Design review of a nanobody against a Mycoplasma integrase SAM-like domain

A glutamate projects from a helix of the target, beside a patch of aromatic rings, and the nanobody's CDR2 loop rests against it. The target is an integrase SAM-like N-terminal domain-containing protein from an unclassified Mycoplasma, possibly just one domain of it. All structures and outcomes here are computed predictions, untested by experiment.

Target sequence: MLYSKYLDYWMREYFEINYKYSTAKRYKESFGNIKRELGNYKLSAITSFCLNQALLRLYQTSTTKEALRNYQKVIKSSLRDATYYFGFIKYNPAADLQIPRALLFELKKTM

Starting nanobody: QVQLQESGGGLVQAGGSLRLSCAASGTTLSIYVAGWYRQAPGKERELVASISIRGSTYYADSVKGRFTISRDNAKNTVYLQMNSLKPEDTAVYYCAVTSRNGGRRPRYKRYWGQGTQVTVSS

Predicted starting complex, target first:
Amino acid sequence: MLYSKYLDYWMREYFEINYKYSTAKRYKESFGNIKRELGNYKLSAITSFCLNQALLRLYQTSTTKEALRNYQKVIKSSLRDATYYFGFIKYNPAADLQIPRALLFELKKTM
Amino acid sequence: QVQLQESGGGLVQAGGSLRLSCAASGTTLSIYVAGWYRQAPGKERELVASISIRGSTYYADSVKGRFTISRDNAKNTVYLQMNSLKPEDTAVYYCAVTSRNGGRRPRYKRYWGQGTQVTVSS
Repeated sequence: MLYSKYLDYWMREYFEINYKYSTAKRYKESFGNIKRELGNYKLSAITSFCLNQALLRLYQTSTTKEALRNYQKVIKSSLRDATYYFGFIKYNPAADLQIPRALLFELKKTM
Repeated sequence: QVQLQESGGGLVQAGGSLRLSCAASGTTLSIYVAGWYRQAPGKERELVASISIRGSTYYADSVKGRFTISRDNAKNTVYLQMNSLKPEDTAVYYCAVTSRNGGRRPRYKRYWGQGTQVTVSS
């Protein structure tokens, strides 16, 4: 299963049941950028290294610290559920995913 | 106490069909993501098919088009219809159900059946 297809499944089967529609709409904007960077990976092929590289690329296009934090939260939450709720993958590649503090500091400086 | 009871396994010739059943007791099946897993000797247990709370299905590529998962909430039972069986489908098949609680810090609970042997002869 491609991560892009999994994100659509996760939105439909989890977010729409458990979150308000306004929150789901907000997350859909994040899905576009996340799918661009990660969407063509199979879930089983995603590694911690892939995720860190994707966050760096998302940093290059992010305008705020909040946008980058939101990408990291969505990636982390979706892969946690893929592992422990849906069972699509055996190990959570995002378990230790963090935004380096240096990148967050640099975003403050540009504004 | 959540218990899952599997049935319907057995020996079948290649090209044949089997229907697995997983009856749940001590809970209401409709609140779970339900799935069928299989484990062949010397291999890791793998997800074969799943059905979400909303009824959306997932299939492993190796069984897509041949296997059908379904849920009957009134009977508190999950089914796996297995058609066009191949020798490589030989495994112990396990039913599992998983719940998720909590928003930002979710807690997961998964329950397993005992497993049922499926053997497909050539």

Numbering runs sequentially along each chain and follows no antibody scheme. The glutamate is target E13, and the aromatic patch includes target Y84, Y85, F86 and F88. Each step edits the binder and is compared with the working design, the best so far.

1. V33L changes a CDR1 residue lying against target Y85 and F86, and S52A removes a CDR2 hydroxyl bonded to target E13. Compared with the starting design, the pair produces tighter predicted binding. L33 keeps both aromatic partners and A52 still touches E13, while the backbones of binder I53 and R54 gain hydrogen bonds to target E13 and R12 respectively. Leucine may fill the space better, or alanine may let the loop settle closer. Both edits enter the working design.

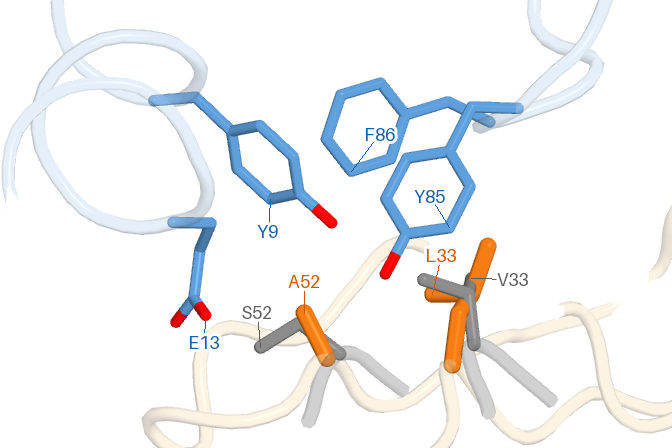
V33L and S52A near target Y9, E13, Y85 and F86, with old side chains gray, new ones orange and target residues blue. Throughout, dashed lines are the polar contacts of just the one model drawn; the text follows the consensus of the predictions, so the two can differ.

2. A52S restores the serine beside target E13, and S56F replaces a CDR2 serine that hydrogen-bonds to target R12 and E13. In the model, this appears to leave the binder worse at binding. S52 bonds to E13 again, but F56 only leans on its neighbours, and the backbone bonds gained in step 1 disappear. The restored hydroxyl seems a poor trade for that network.

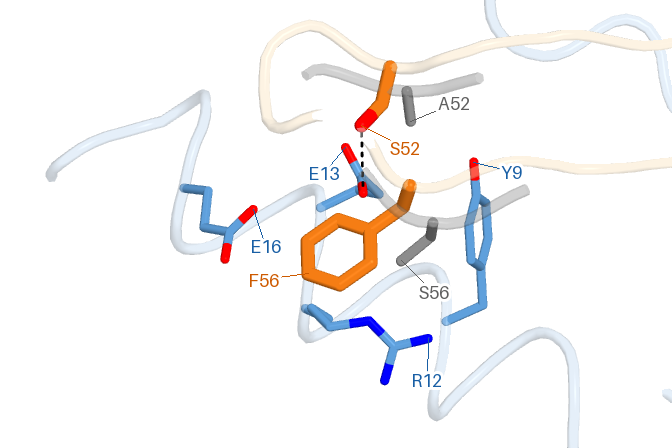
S56F and A52S with target Y9, R12, E13 and E16.

3. S50K, S56D and Y58R add charges to CDR2, where S50 grazes target Y9 and F88, S56 bonds to R12 and E13, and Y58 covers M1 and F88. Judged against the working design, the predicted hold is far looser. K50 reaches the backbone of target F86, but D56 touches only Y9, and binder L47 leaves F88. Charge may be unwelcome both beside E13 and over the rings.

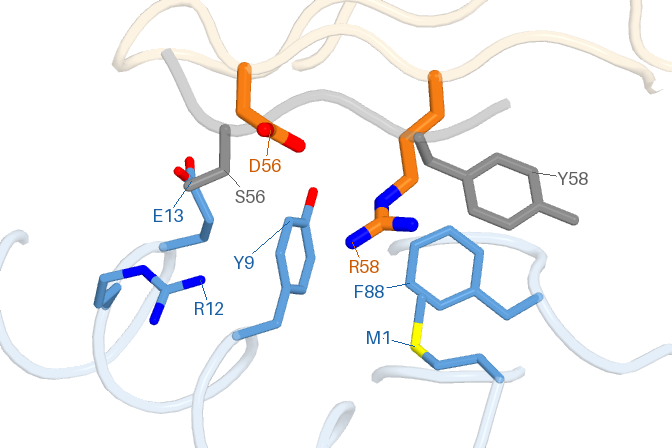
S56D and Y58R with target M1, Y9, R12, E13 and F88.

4. S56R replaces the serine bonded to target R12 and E13, and T98L enlarges a CDR3 residue resting on target Y85. The pair is expected to weaken binding greatly. R56 loses the serine's side-chain bonds and brings its positive charge near R12. L98 stays on Y85, but binder R110 loses its bond to that residue's backbone. Repulsion and crowding could both contribute.

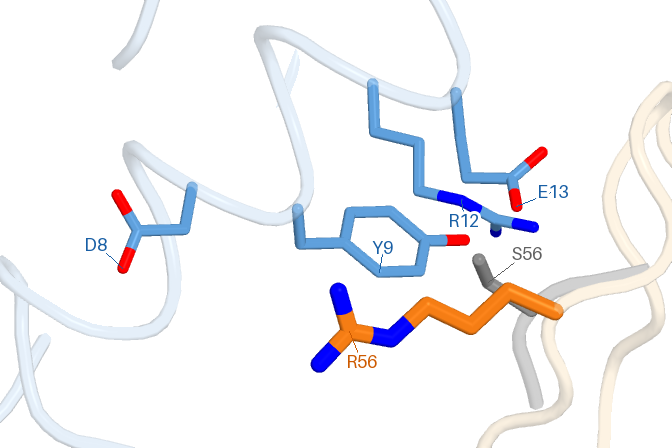
S56R with target D8, Y9, R12 and E13.

5. L33K alters the contact with target Y85 and F86, and Y108K removes a CDR3 tyrosine that bonds to target R80 and D81 and lies along Y84 and Y85. Relative to the working design, they produce much looser predicted binding. The binder cannot be placed reliably, so no contacts explain this. Positive charge may sit badly against the rings or near R80.

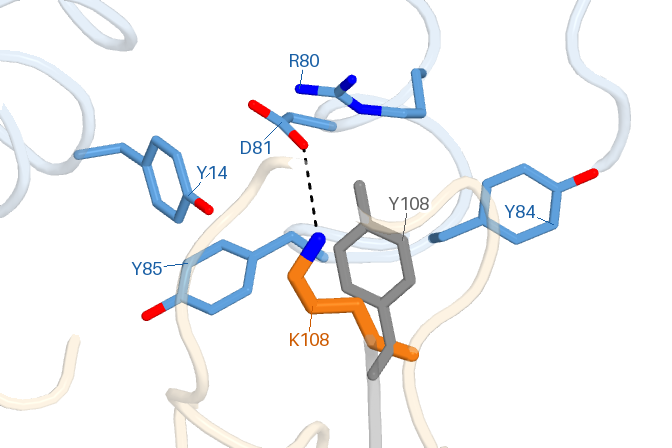
Y108K with target Y14, R80, D81, Y84 and Y85.

6. L33W and T98N change residues that share target Y85, with L33 also meeting F86. The modelled binder comes out worse at binding. W33 adds a hydrogen bond to target Y9 and N98 adds one to the Y85 backbone, while binder R100 moves from target D81 toward N18 and Y19. The new bonds may not repay the cost of accommodating a bulky ring or an amide.

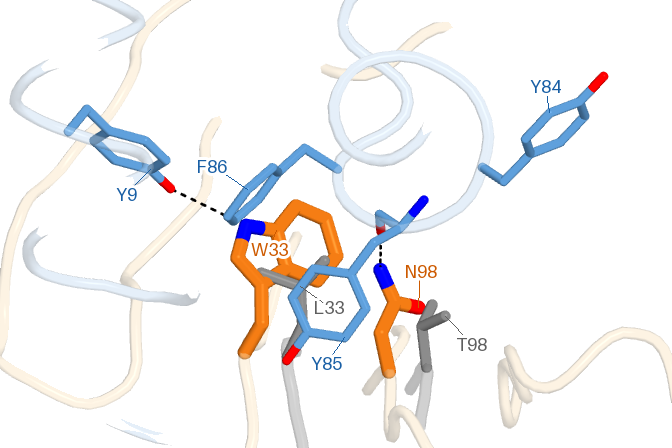
L33W and T98N with target Y9, Y84, Y85 and F86.

7. R54E reverses a CDR2 charge that forms a salt bridge with target E16 and lies across R12, E13 and I17, while T98Y enlarges the residue on target Y85. This variant's computed hold is far looser than the working design's. No dependable arrangement of the complex emerges. A glutamate facing E13 and E16 would plausibly be repelled, though the tyrosine may add to the cost.

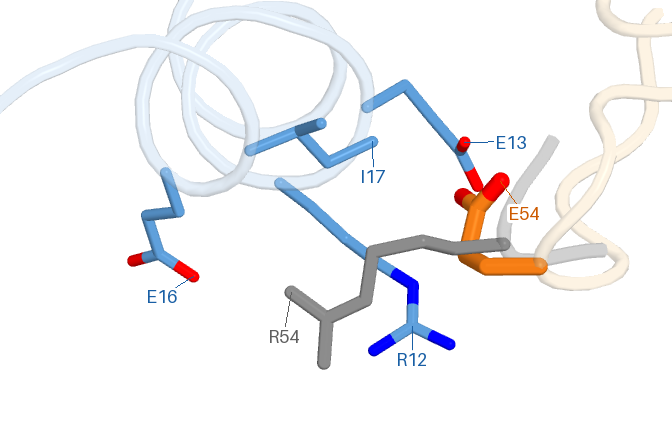
R54E, laid onto the earlier design's pose, with target R12, E13, E16 and I17.

8. Y58Q takes the ring off target M1 and F88, and R100Q neutralizes a CDR3 arginine that bonds to target Y14 and pairs with D81. Together they are expected to weaken binding. Q58 keeps the old partners and adds Y9, Q100 touches Y14, N18 and Y85, and binder Y108 separates from target R80. Lost aromatic packing at position 58 is one possible cause.

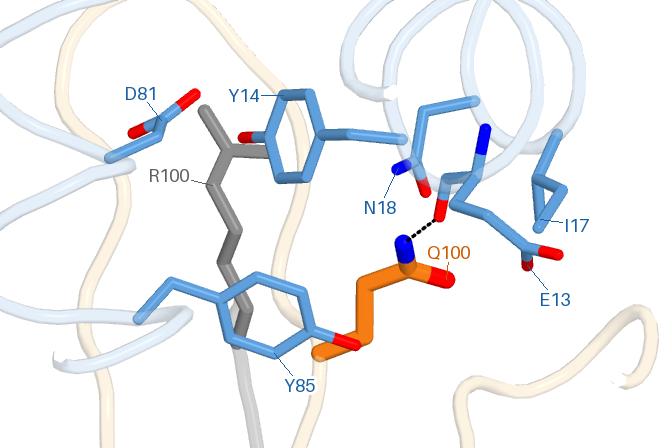
R100Q with target Y14, N18, D81 and Y85.

9. R54N shortens the arginine spanning target R12, E13, E16 and I17, and Y58V shrinks the cover over target M1 and F88. Set beside the working design, they give much looser predicted binding. N54 contacts only E16, although V58 keeps the tyrosine's neighbours. Binder residues 53 to 56 all lose their backbone bonds to E13, suggesting that a long side chain at 54 helps seat the loop.

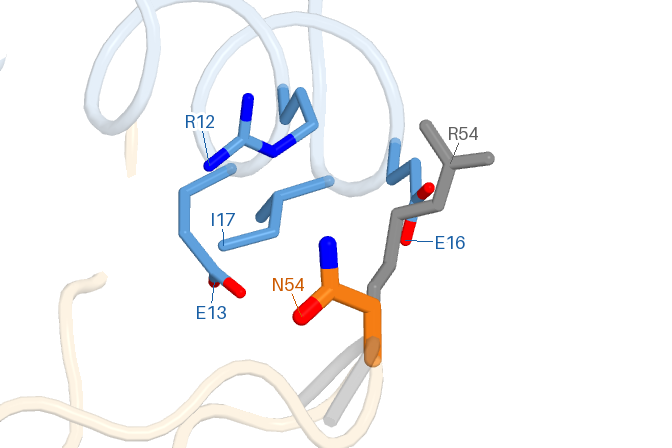
R54N with target R12, E13, E16 and I17.

10. S56D replaces the hydroxyl shared by target R12 and E13, and Y58W enlarges the ring on target M1 and F88. In the model, the result appears to be a poorer binder. W58 keeps its partners, and D56 forms a salt bridge with R12 but sits close to E13. Binder I53 and G55 lose their bonds to E13, so repulsion between the acids probably outweighs the new pairing.

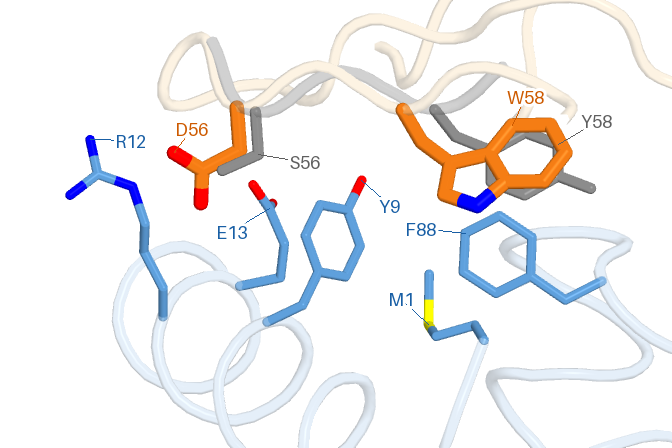
S56D and Y58W with target M1, Y9, R12, E13 and F88.

11. R54H, G55K and S56N rewrite a stretch whose backbone bonds to target E13. Against the working design, the predicted hold is looser. H54 and N56 bond to E13 through their side chains and K55 hardly reaches it, but the backbone bonds and the salt bridge to target E16 are gone. Side-chain bonds seem an inadequate substitute.

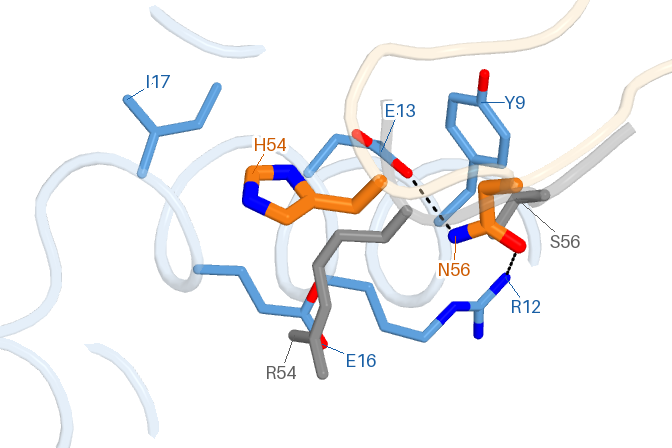
R54H and S56N with target Y9, R12, E13, E16 and I17.

12. R54K keeps the charge facing target E16, and T98Y replaces the threonine on target Y85. These edits are expected to weaken binding. K54 preserves most of the arginine's contacts, including the salt bridge, but not its side-chain bond to the target R12 backbone. Binder R110 loses its Y85 bond, as in step 4, perhaps through crowding at 98. Step 7 also carries T98Y and fares worse still, which suggests that position 54 prefers positive charge to negative.

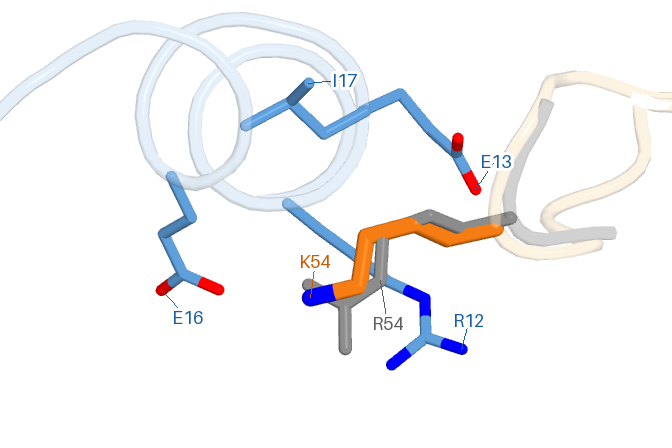
R54K with target R12, E13, E16 and I17.

13. G55E changes the glycine bonded to target E13, Y58Q the ring on M1 and F88, and R100Y the arginine contacting Y14, D81 and Y85. Compared with the working design, they produce looser modelled binding. E55 loses the backbone bond, Q58 sits as in step 8, and Y100 rests on target Y14 and N18. The loop may need glycine's flexibility, though no edit is isolated here.

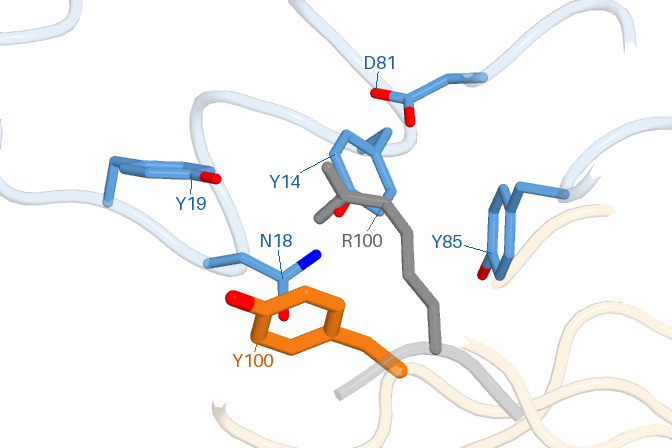
R100Y with target Y14, N18, Y19, D81 and Y85.

14. R100P, G103I and P106R reshape CDR3, where R100 engages target Y14 and D81, G103 brushes Y14 and Y19, and P106 meets R80. The modelled binder appears no better or worse at binding, and the edits are not kept. The D81 salt bridge goes and R106 finds no stable partner, but the binder's backbone gains bonds to target N18 and Y14. These may offset the losses.

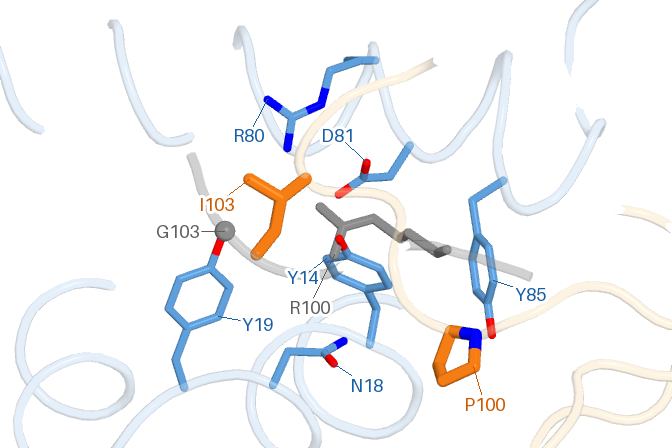
R100P and G103I with target Y14, N18, Y19, R80 and D81.

15. L33W, R54Y and Y58F change, respectively, the contact with target Y85 and F86, the salt bridge to E16, and the ring on M1 and F88. The variant's predicted hold is looser than the working design's. W33 and F58 keep their partners, while Y54 retains only target E13. Losing the arginine's reach and charge is a likely contributor.

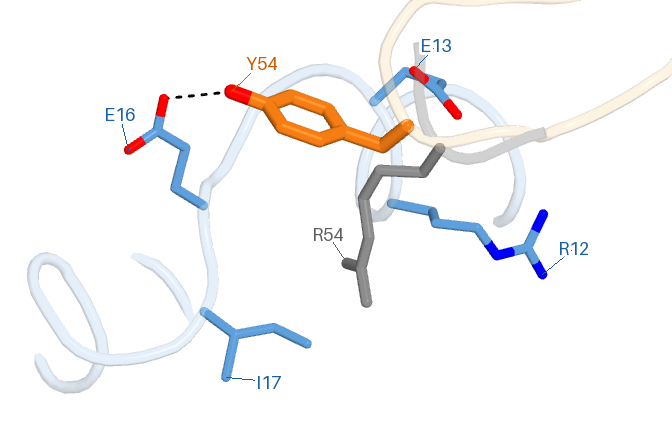
R54Y with target R12, E13, E16 and I17.

16. S50R enlarges a serine skimming target Y9 and F88, I53P replaces a residue touching E13 and I17, and Y108W alters the tyrosine bonded to R80 and D81. The combination is expected to weaken binding sharply. The modelled placement is too uncertain to yield contacts. Proline lacks the backbone NH needed to bond to E13, which may matter, as may the added bulk elsewhere.

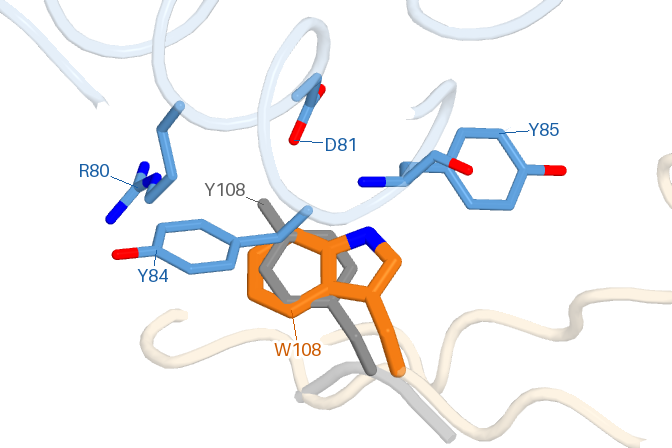
Y108W with target R80, D81, Y84 and Y85.

17. I53R replaces the residue against target I17, S56Y the serine bonded to R12 and E13, and T98V the threonine on Y85. Next to the working design, they yield far looser predicted binding. R53 and V98 keep the earlier contacts, but Y56 makes no hydrogen bonds to the target and binder G55 releases E13. Bulk at 56 is again a plausible cause.

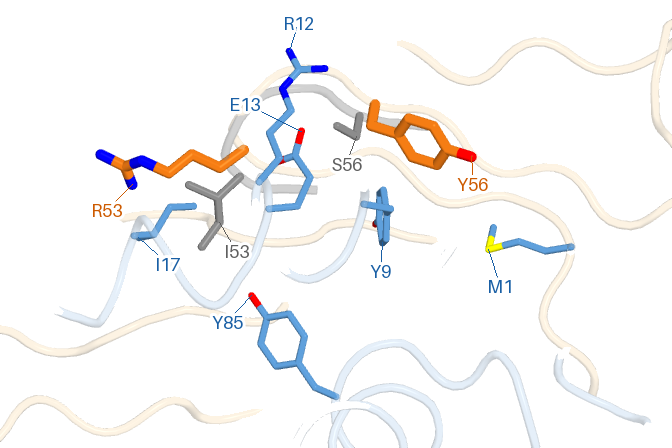
S56Y and I53R with target Y9, R12, E13 and I17.

18. R104K changes a CDR3 residue in faint contact with target R80, and Y108D removes the ring set among R80, D81, Y84 and Y85. In the model, the binder seems about equally good at binding, so the working design stands. K104 has no lasting contact and D108 only grazes Y85. The tyrosine may contribute less than its contacts imply.

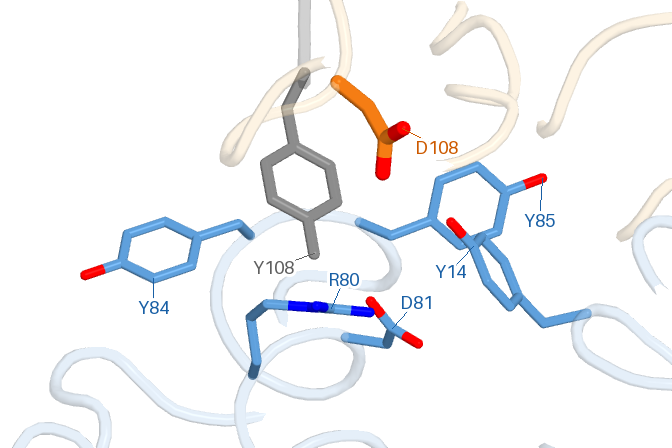
Y108D with target Y14, R80, D81, Y84 and Y85.

19. L33H changes the residue on target Y85 and F86, I53L the one touching E13 and I17, and G102D a CDR3 glycine that brushes Y14. Judged against the working design, the predicted hold is firmer, and all three edits are kept. H33 and L53 retain their partners, and D102 has no consistent one. Binder S56 gains a backbone bond to target Y9, while binder R100 trades D81 for N18 and Y19. The loops may seat better, but the contacts do not single out an edit.

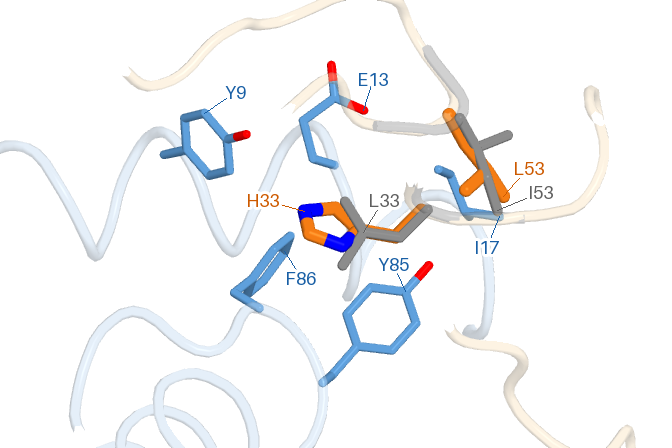
I53L and L33H with target Y9, E13, I17, Y85 and F86.

The best design comes from step 19 and differs from the start by V33H, S52A, I53L and G102D. It is predicted to bind far better than the starting nanobody, with a confidently modelled interface.

Final nanobody: QVQLQESGGGLVQAGGSLRLSCAASGTTLSIYHAGWYRQAPGKERELVASIALRGSTYYADSVKGRFTISRDNAKNTVYLQMNSLKPEDTAVYYCAVTSRNDGRRPRYKRYWGQGTQVTVSS

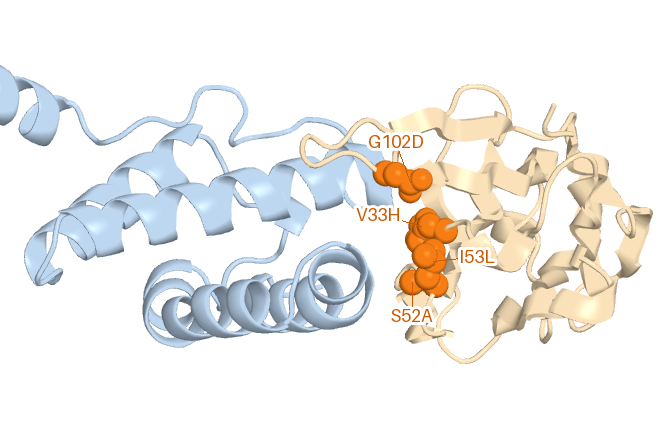
The final complex, with the target pale blue, the binder pale orange and side chains that differ from the start as orange spheres.

The predictions favor a binder whose residues 53 to 56 hold target E13 through backbone hydrogen bonds. The preferred loop has alanine at 52, leucine or isoleucine at 53 against target I17, arginine at 54 reaching E16, glycine at 55 and serine at 56. On the aromatic patch they favor histidine or leucine at 33, tyrosine at 58 and a compact threonine at 98, with binder R110 bonded to the backbone of target Y84 and Y85. In the framework, L47 rests on target F88 and E44 pairs with K90.

Binder positions 100 to 108 look more tolerant, and the salt bridge to target D81 appears dispensable. The predictions argue against acids at 54 to 56, bulk at 56 or 98, proline at 53, long basic side chains at 50, and lysine or tryptophan at 33. Every step combines edits, so each of these single-position preferences remains an inference.